# Tuning a nanobody against a cupin surface

The surface of a β-sheet poses a mixed chemical problem. Greasy side chains lie beside charged ones, while strand edges and loops expose backbone groups that need hydrogen-bond partners. A binder must cover the greasy parts without burying polar atoms unpaired. Here the target was a cupin, and the binder was a 120-residue nanobody. All structures and binding effects described here were predicted computationally, and none is an experimental result.

Target sequence: MQCVELNPVGNFDPWEQKMIDELFHQEISPSLGGRLVFENESVKLWDIKLIPGERIPFRKHFTNFSCVCTTGGLTLTRSGNGKISMVKINPGDTEYFEFEGKNHIYDLENIGEESILINILEYKKNNIGKQLLFSD

Starting nanobody: QVQLQESGGGLVQPGGSLRLSCAASGSTFSILVMGWYRQTPGNQRELVATIIVGDRTFYADSLKGRFTISRENAENTVYLQMNSLKPEDTAIYYCKYVQFLDNQPPEEYWGQGTQVTVSS

Here is the predicted structure of the unmutated complex.
């Protein structure tokens, strides 16, 4: 996975106004996005297909998750801190994201010529059975 | 490898216009990211404009409406049209090209810079 930051010195400086408006003036979804394909008491599995030109709007996340991009792709991602980056994803690239008690807000846009397929395994914060047995 | 040739800089009066060009040459060409940056003495290079795949463009907010980045079809050349120039636009303008490589960090290529001076 290869990342190039497009604005090395300024926050939000090169952003399109509609993206600034979405980030600051609209409600941000807590969903990781995509289609829910499996769920049990421990995990959710999400399936994302992002066709050329398609964008997943800003989302914030509160959970740990892993993802794999089976196709690879070329993407643009904006972060809630004002960064905007181009990311080239190799087929099979895998990442793990850990929730650190802060919301991370970002979007994802397919700027390549081919569809991007991403599978997300989201880890629920609580094991419901264990939480019911847990006592402080 | 990749070489960048900038041209079009010079001296201009306030309110004037200039068109910078950057021609890229070399063995591997896919224009995924090209852009213009500028630098004044004692400061870091700052973004002016970037054009990416699909002719998507990004501009520094203070320059919107005055500067336009574009590229020519079938040519490895990007342009920066600078209108309504102000003394604060005086800087060295650099062209940047980013080459994405398999299993390696992206390589960044910079031009030599072209001076733009806006003074009465």
């Amino acid at each position: 996975m290869q990342c190039v930051e497009l604005n090395p010195v300024g926050n939000f400086d090169p952003w399109e106004q509609k993206m600034i408006d979405e980030l600051f003036h609209q409600e941000i979804s807590p969903s990781l996005g995509g289609r829910l394909v499996f769920e049990n008491e421990s995990v959710k599995l999400w399936d994302i297909k992002l066709i050329p030109g398609e964008r997943i709007p800003f989302r914030k996340h509160f959970t740990n998750f892993s993802c794999v991009c089976t196709t690879g792709g070329l993407t643009l991602t904006r972060s809630g801190n004002g960064k905007i980056s181009m990311v080239k994803i190799n087929p099979g690239d895998t990442e793990y994201f850990e929730f650190e008690g802060k919301n991370h807000i970002y979007d994802l846009e397919n700027i390549g010529e081919e569809s991007i397929l991403i599978n997300i395994l989201e880890y629920k914060k609580n094991n419901i059975g264990k939480q019911l047995l847990f006592s402080d | 490898q990749v070489q960048l040739q900038e041209s079009g800089g010079g001296l201009v009066q306030p309110g004037g216009s200039l068109r910078l060009s950057c021609a890229a040459s070399g063995s591997t060409f896919s224009i995924l990211v090209m852009g213009w940056y500028r630098q004044t003495p004692g400061n870091q290079r700052e973004l002016v404009a970037t054009i990416i795949v699909g002719d998507r463009t990004f501009y520094a907010d203070s320059l919107k409406g005055r500067f336009t980045i574009s590229r020519e079809n079938a040519e490895n050349t990007v342009y920066l049209q600078m209108n309504s120039l102000k003394p604060e636009d005086t800087a060295i303008y650099y062209c940047k090209y980013v080459q994405f490589l398999d299993n390696q960090p992206p390589e960044e290529y910079w031009g030599q810079g072209t001076q733009v001076t806006v003074s009465s």

Residues are numbered sequentially along each chain, rather than by an antibody convention. In the starting model, the nanobody's binding loops (CDR1, CDR2 and CDR3) covered a patch that included the target's Val4, Leu6, Ile84 and Met86, with the charged Arg78, Lys88 and Glu109 nearby. Each round altered the current lead, meaning the best design so far, and was judged against it.

## Round 1: Val33Tyr, Val98Arg and Asn103Leu

With Val33Tyr in CDR1 and Val98Arg and Asn103Leu in CDR3, predicted affinity was much lower. The binder's Tyr33 kept the valine's contacts with the target's Leu6 and Met86 and also reached Val4. Arg98 traded packing against Val4 for a hydrogen bond to the target's Cys3 backbone, and position 103 stayed peripheral. The binder's Pro106 also lost Val4.

Crowding or a poorly accommodated charge near Val4 may have outweighed the new contacts, but no single substitution could be blamed. The starting design remained the current lead.

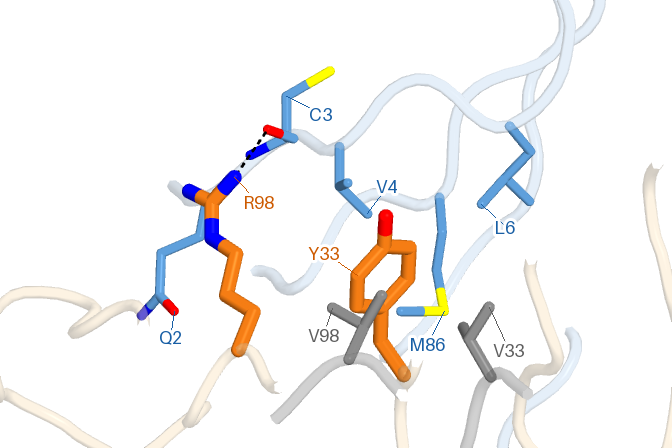
Val33Tyr and Val98Arg near the target's Cys3, Val4, Leu6 and Met86, with old side chains in gray, new ones in orange and target residues in blue. The close-ups each come from a single predicted structure, whose polar contacts are dashed; the text follows the consensus of the predictions, so the two can differ.

## Round 2: Asp102Asn

Asp102Asn, in CDR3, lowered predicted affinity. The aspartate had formed a salt bridge with the target's Lys88, whereas asparagine only grazed Lys88 and Gln2. The two side chains are nearly the same shape, so the missing negative charge was the likely cause. A new hydrogen bond between the binder's Gln104 backbone and Gln2 did not compensate, and Asp102 stayed.

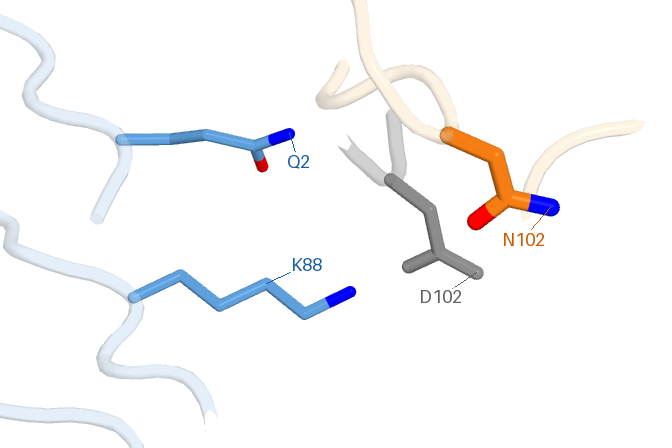
Asp102Asn beside the target's Gln2 and Lys88.

## Round 3: Phe58Tyr

Predicted affinity was lower with Phe58Tyr in CDR2. Phenylalanine had nestled against the target's Leu6, Leu76 and Ile84, but tyrosine retained only Ile84. A hydroxyl is costly to bury without a partner, and it may have pushed the ring away from the leucines. Phe58 was kept.

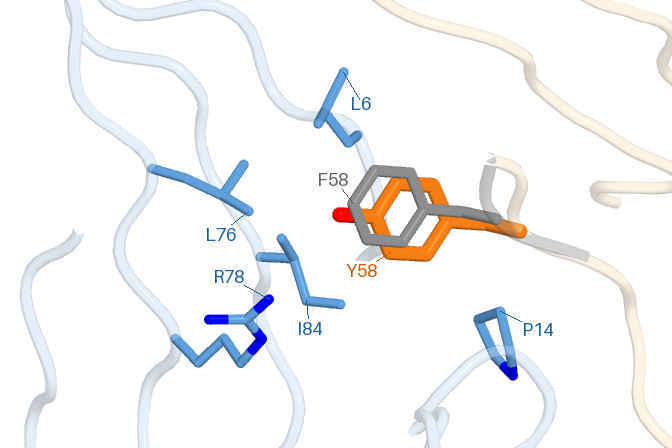
Phe58Tyr with the target's Leu6, Leu76, Arg78 and Ile84.

## Round 4: Gly54Arg

Gly54Arg, also in CDR2, gave higher predicted affinity. Glycine had made no consistent contact, while arginine reached a target loop and hydrogen-bonded to the Gly112 backbone. The neighboring binder residue, Val53, also began to pack against the target's Leu74. Arginine's length and hydrogen-bond donors plausibly suited a loop with exposed carbonyl oxygens. This variant became the current lead.

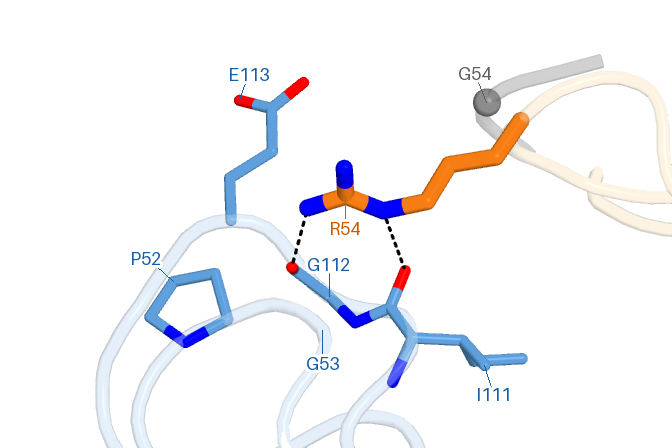
Gly54Arg near the target's Ile111, Gly112 and Glu113.

## Round 5: Arg54Glu

When Arg54Glu reversed the charge at that position, predicted affinity fell. The hydrogen bond to the target's Gly112 disappeared, and glutamate found no lasting contact. A carboxylate cannot donate a hydrogen bond to a carbonyl, and the target's nearby Glu113 may have repelled it. Together, glycine and glutamate suggested that arginine's advantage lay in its reach and donor groups. Arg54 was retained.

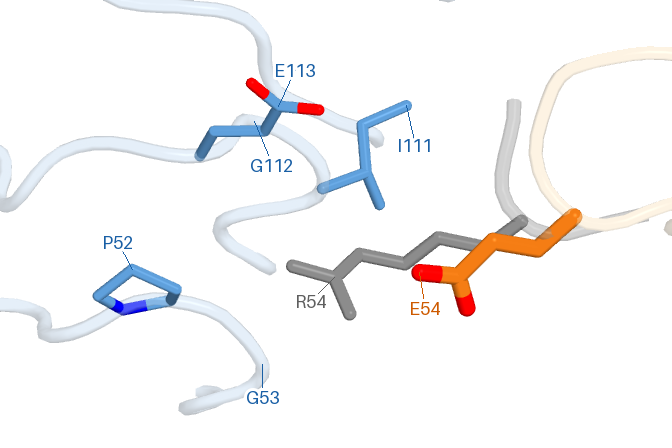
Arg54Glu alongside the target's Ile111, Gly112 and Glu113.

## Round 6: Pro106Ile

The CDR3 substitution Pro106Ile resulted in lower predicted affinity. Proline had rested on the target's Gln2 and Val4, but isoleucine touched only Gln2. The binder's Phe100 and Leu101 also lost their contacts with Gln2, a packing interaction and a backbone hydrogen bond respectively. Because proline restricts the backbone, replacing it may have shifted the loop in this sequence context. The current lead was unchanged.

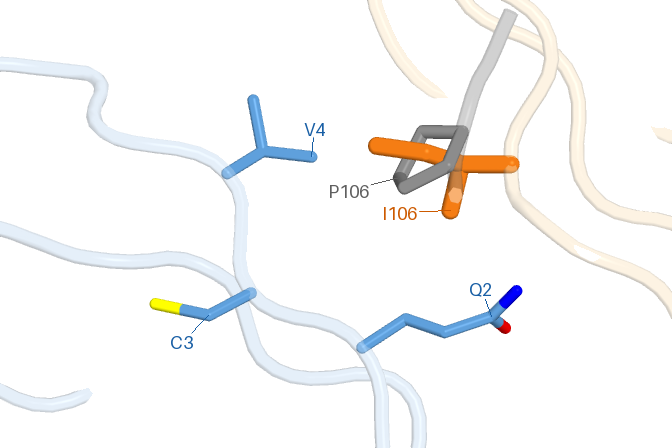
Pro106Ile with the target's Gln2, Cys3 and Val4.

## Round 7: Val53Thr

Val53Thr in CDR2 left predicted affinity about the same. Threonine, similar to valine in shape but polar, held on to the target's Leu74 and lost Ile111. Elsewhere, the binder's Leu32 picked up the target's Met86, and framework residue Leu47 picked up Asn7. These gains may have offset the loss, or the Ile111 contact may have mattered little. Val53 stayed.

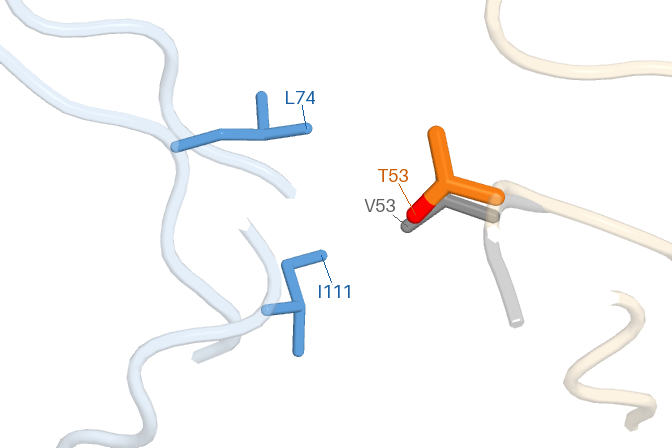
Val53Thr next to the target's Leu74 and Ile111.

## Round 8: Leu32Thr

Predicted affinity was essentially unchanged by Leu32Thr in CDR1. Leucine had leaned on the target's Leu74, and the shorter threonine made no regular contact. However, the binder's Ile31 now packed against Leu74 and Lys88, apparently covering for its neighbor. The current lead kept Leu32.

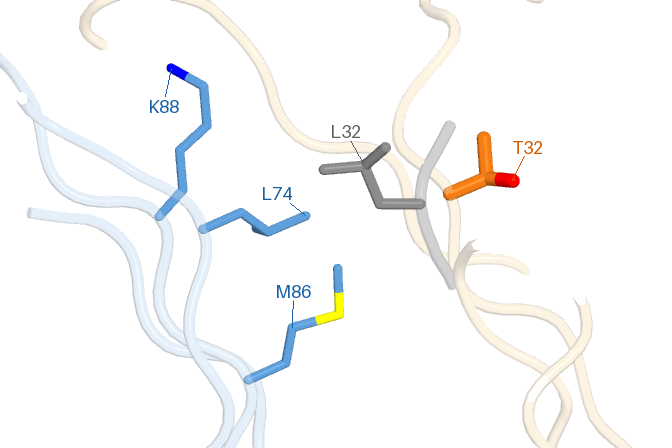
Leu32Thr near the target's Leu74, Met86 and Lys88.

## Round 9: Leu32Asp, Arg56Gly and Pro106Ser

Combining Leu32Asp, Arg56Gly and Pro106Ser, one in each CDR, made predicted affinity far lower. The model could not place the nanobody reliably, so no new contacts could be read.

In the current lead, Leu32 touched the target's Leu74 and Pro106 touched Gln2 and Val4. Arg56 formed a salt bridge with the target's Glu109, despite lying near the like-charged Arg78. Removing that bridge, putting a charge near a leucine and loosening two loops could each have contributed. The variant was discarded.

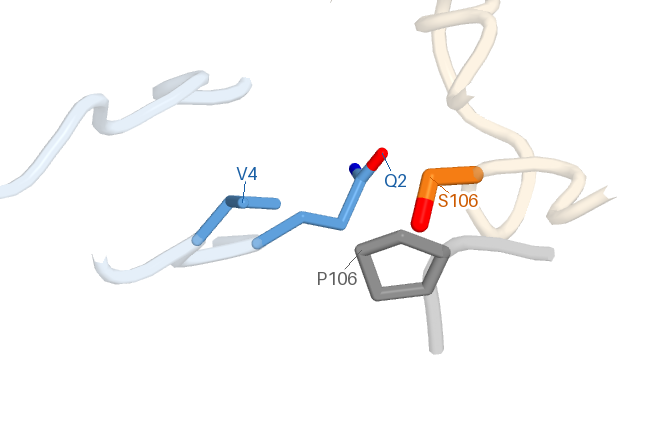
Pro106Ser with the target's Gln2 and Val4.

## Round 10: Ile52Asn

With Ile52Asn in CDR2, predicted affinity was much lower. Isoleucine had packed against the target's Leu6 and Met86, and the asparagine variant yielded no trustworthy binding arrangement. This time a single substitution was responsible. An amide between those nonpolar side chains would probably give up its water without gaining partners, which suggested that Ile52 was a hydrophobic anchor. It stayed in place.

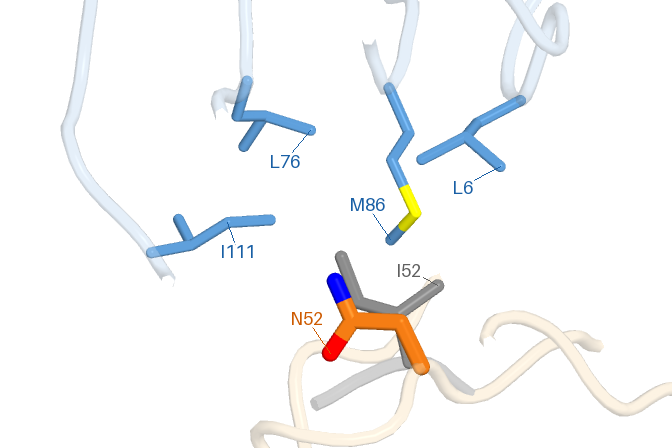
Ile52Asn, laid onto the earlier design's pose, among the target's Leu6, Leu76, Met86 and Ile111.

## Round 11: Thr50His

Thr50His, in CDR2, raised predicted affinity. Threonine had only brushed the target's Leu6, whereas histidine both packed against that residue and hydrogen-bonded to its backbone. A flat ring with polar nitrogens seemed well matched to a spot offering a greasy side chain and an available backbone group. The design carrying Arg54 and His50 became the current lead.

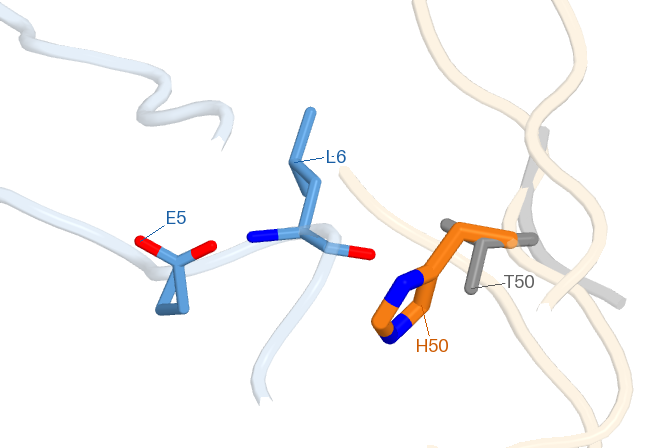
Thr50His beside the target's Glu5 and Leu6.

## Round 12: His50Met, Tyr59Asp and Asp102Tyr

Predicted affinity was lower after His50Met, Tyr59Asp and Asp102Tyr were made together. The binder's Met50 still packed against the target's Leu6 but could not make histidine's hydrogen bond. Position 59 in CDR2 remained marginal, near the target's Asp13 and Pro14. Asp102, only loosely touching Lys88 in this lead's model, gave way to a tyrosine that skimmed Gln2.

The binder's Val33 and Ile52 lost Leu6, and Leu32 lost Leu74. New framework contacts, including a hydrogen bond from Tyr37 to the Leu6 backbone, did not make up the difference. Poorer packing around Leu6 was a plausible cause, though the substitutions could not be separated. None was carried forward.

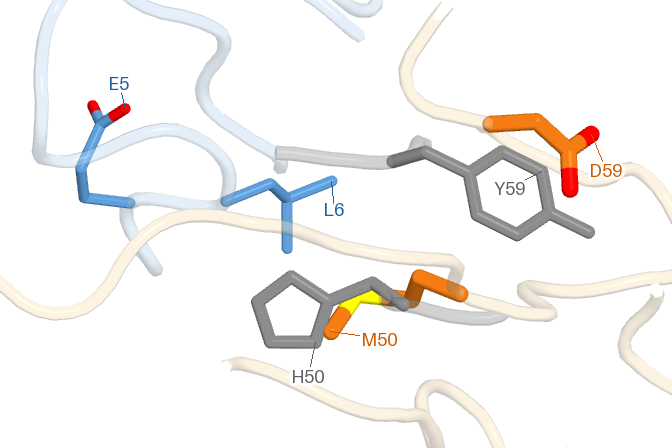
His50Met and Tyr59Asp, shown with the target's Glu5 and Leu6.

## Round 13: Phe100Met, Asn103Tyr and Pro106Ile

The CDR3 combination of Phe100Met, Asn103Tyr and Pro106Ile had higher predicted affinity. Met100 preserved phenylalanine's contacts with the target's Gln2, Val4, Met86 and Lys88. Where Asn103 had scarcely reached the target's Asn90, Tyr103 packed against it, hydrogen-bonded to it through its own backbone, and bonded to the Pro91 backbone as well. Ile106 kept Gln2 and exchanged Val4 for Cys3.

Elsewhere, the binder's Tyr59 and Gln104 gained backbone hydrogen bonds to the target's Asn11 and Gln2 respectively, and Leu32 reached Lys88. Tyr103 made the most conspicuous additions, but its contribution was not isolated. Pro106Ile alone had lowered predicted affinity in round 6, so here it was either suited to its altered surroundings or outweighed by its companions. All three substitutions entered the current lead.

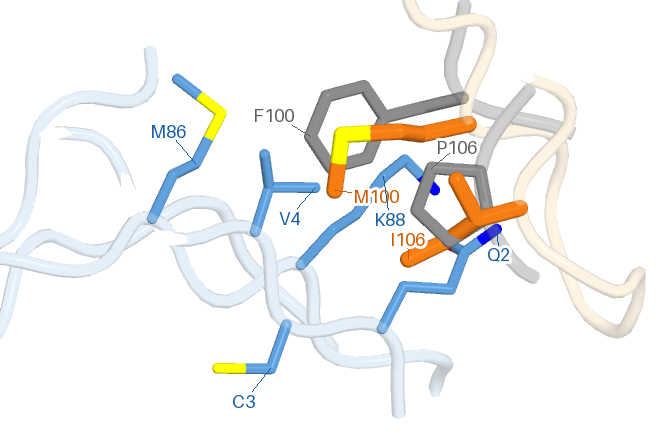
Phe100Met and Pro106Ile with the target's Gln2, Cys3, Val4, Met86 and Lys88.

## Round 14: Leu101Phe

Leu101Phe in CDR3 made no appreciable difference to predicted affinity. Both residues hydrogen-bonded to the target's Gln2 through their own backbone, which probably explains why the side chain mattered little. The binder's Met100 lost contact with the target's Met86 at no evident cost. Leu101 was kept.

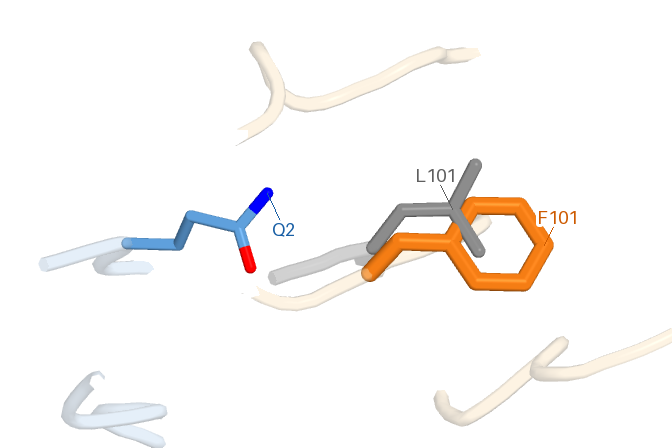
Leu101Phe beside the target's Gln2.

## Round 15: Leu32Asn

After Leu32Asn in CDR1, predicted affinity held roughly level. Leucine's packing against the target's Leu74 and Lys88 was replaced by a glancing contact with Met86. As in round 8, the binder's Ile31 took up Leu74 and Lys88, and this time Val33 also reached the target's Val4. Compensation by neighbors again seemed likely, and the current lead stood.

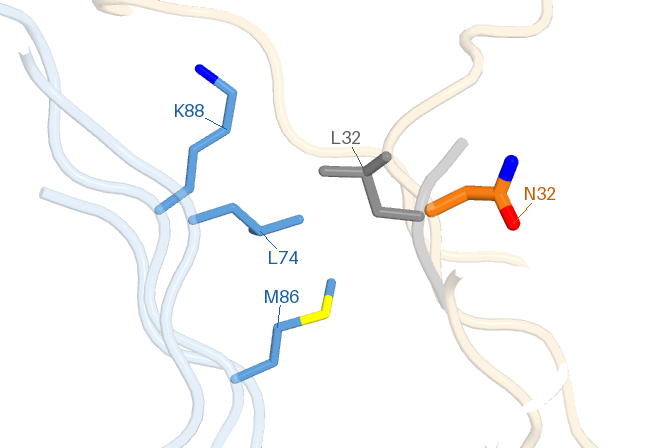
Leu32Asn near the target's Leu74, Met86 and Lys88.

## The resulting design

The best design overall came from round 13 and carried Thr50His, Gly54Arg, Phe100Met, Asn103Tyr and Pro106Ile. Its predicted affinity was much higher than the starting nanobody's, and its interface was modelled with confidence. In this model, Arg54 bonded to the backbone of the target's Ile111 rather than Gly112, and Asp102 formed its salt bridge with Lys88.

Final nanobody: QVQLQESGGGLVQPGGSLRLSCAASGSTFSILVMGWYRQTPGNQRELVAHIIVRDRTFYADSLKGRFTISRENAENTVYLQMNSLKPEDTAIYYCKYVQMLDYQPIEEYWGQGTQVTVSS

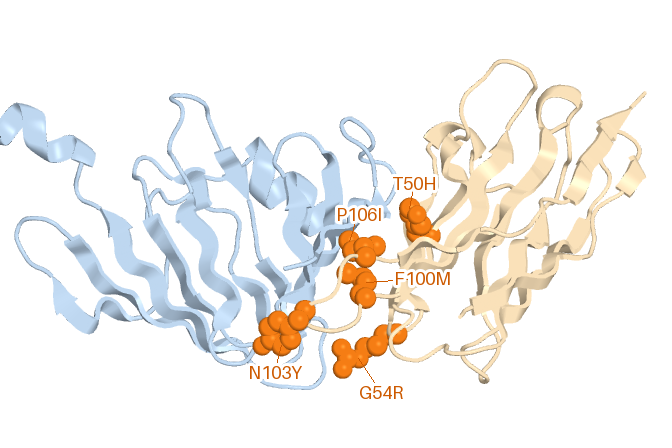
The whole final complex, with the target in pale blue, the binder in pale orange and the side chains that differ from the start as orange spheres.

## What this target wants from a binder

The predictions favored nonpolar cover over the target's Val4, Leu6, Ile84 and Met86. The binder's Ile52 and Phe58 had the clearest support, while Val33, Val98 and Met100 completed the patch without being tested singly.

Around that core, the models favored side chains able to hydrogen-bond to target backbone: histidine at binder position 50 for Leu6, and arginine at 54 for the Ile111–Gly112 loop. They also favored a negative charge at 102, facing Lys88. Tyr103 at the target's Asn90 and Pro91 was supported only together with Met100 and Ile106, and Arg56's salt bridge with Glu109 was never tested alone. Binder positions 32, 53 and 101 tolerated the single substitutions tried.

The predictions argued against a polar side chain at 52, an added hydroxyl at 58, an acid at 54 and loss of the charge at 102. They also cautioned against replacing Pro106 on its own, or introducing bulk at 33 together with a positive charge at 98.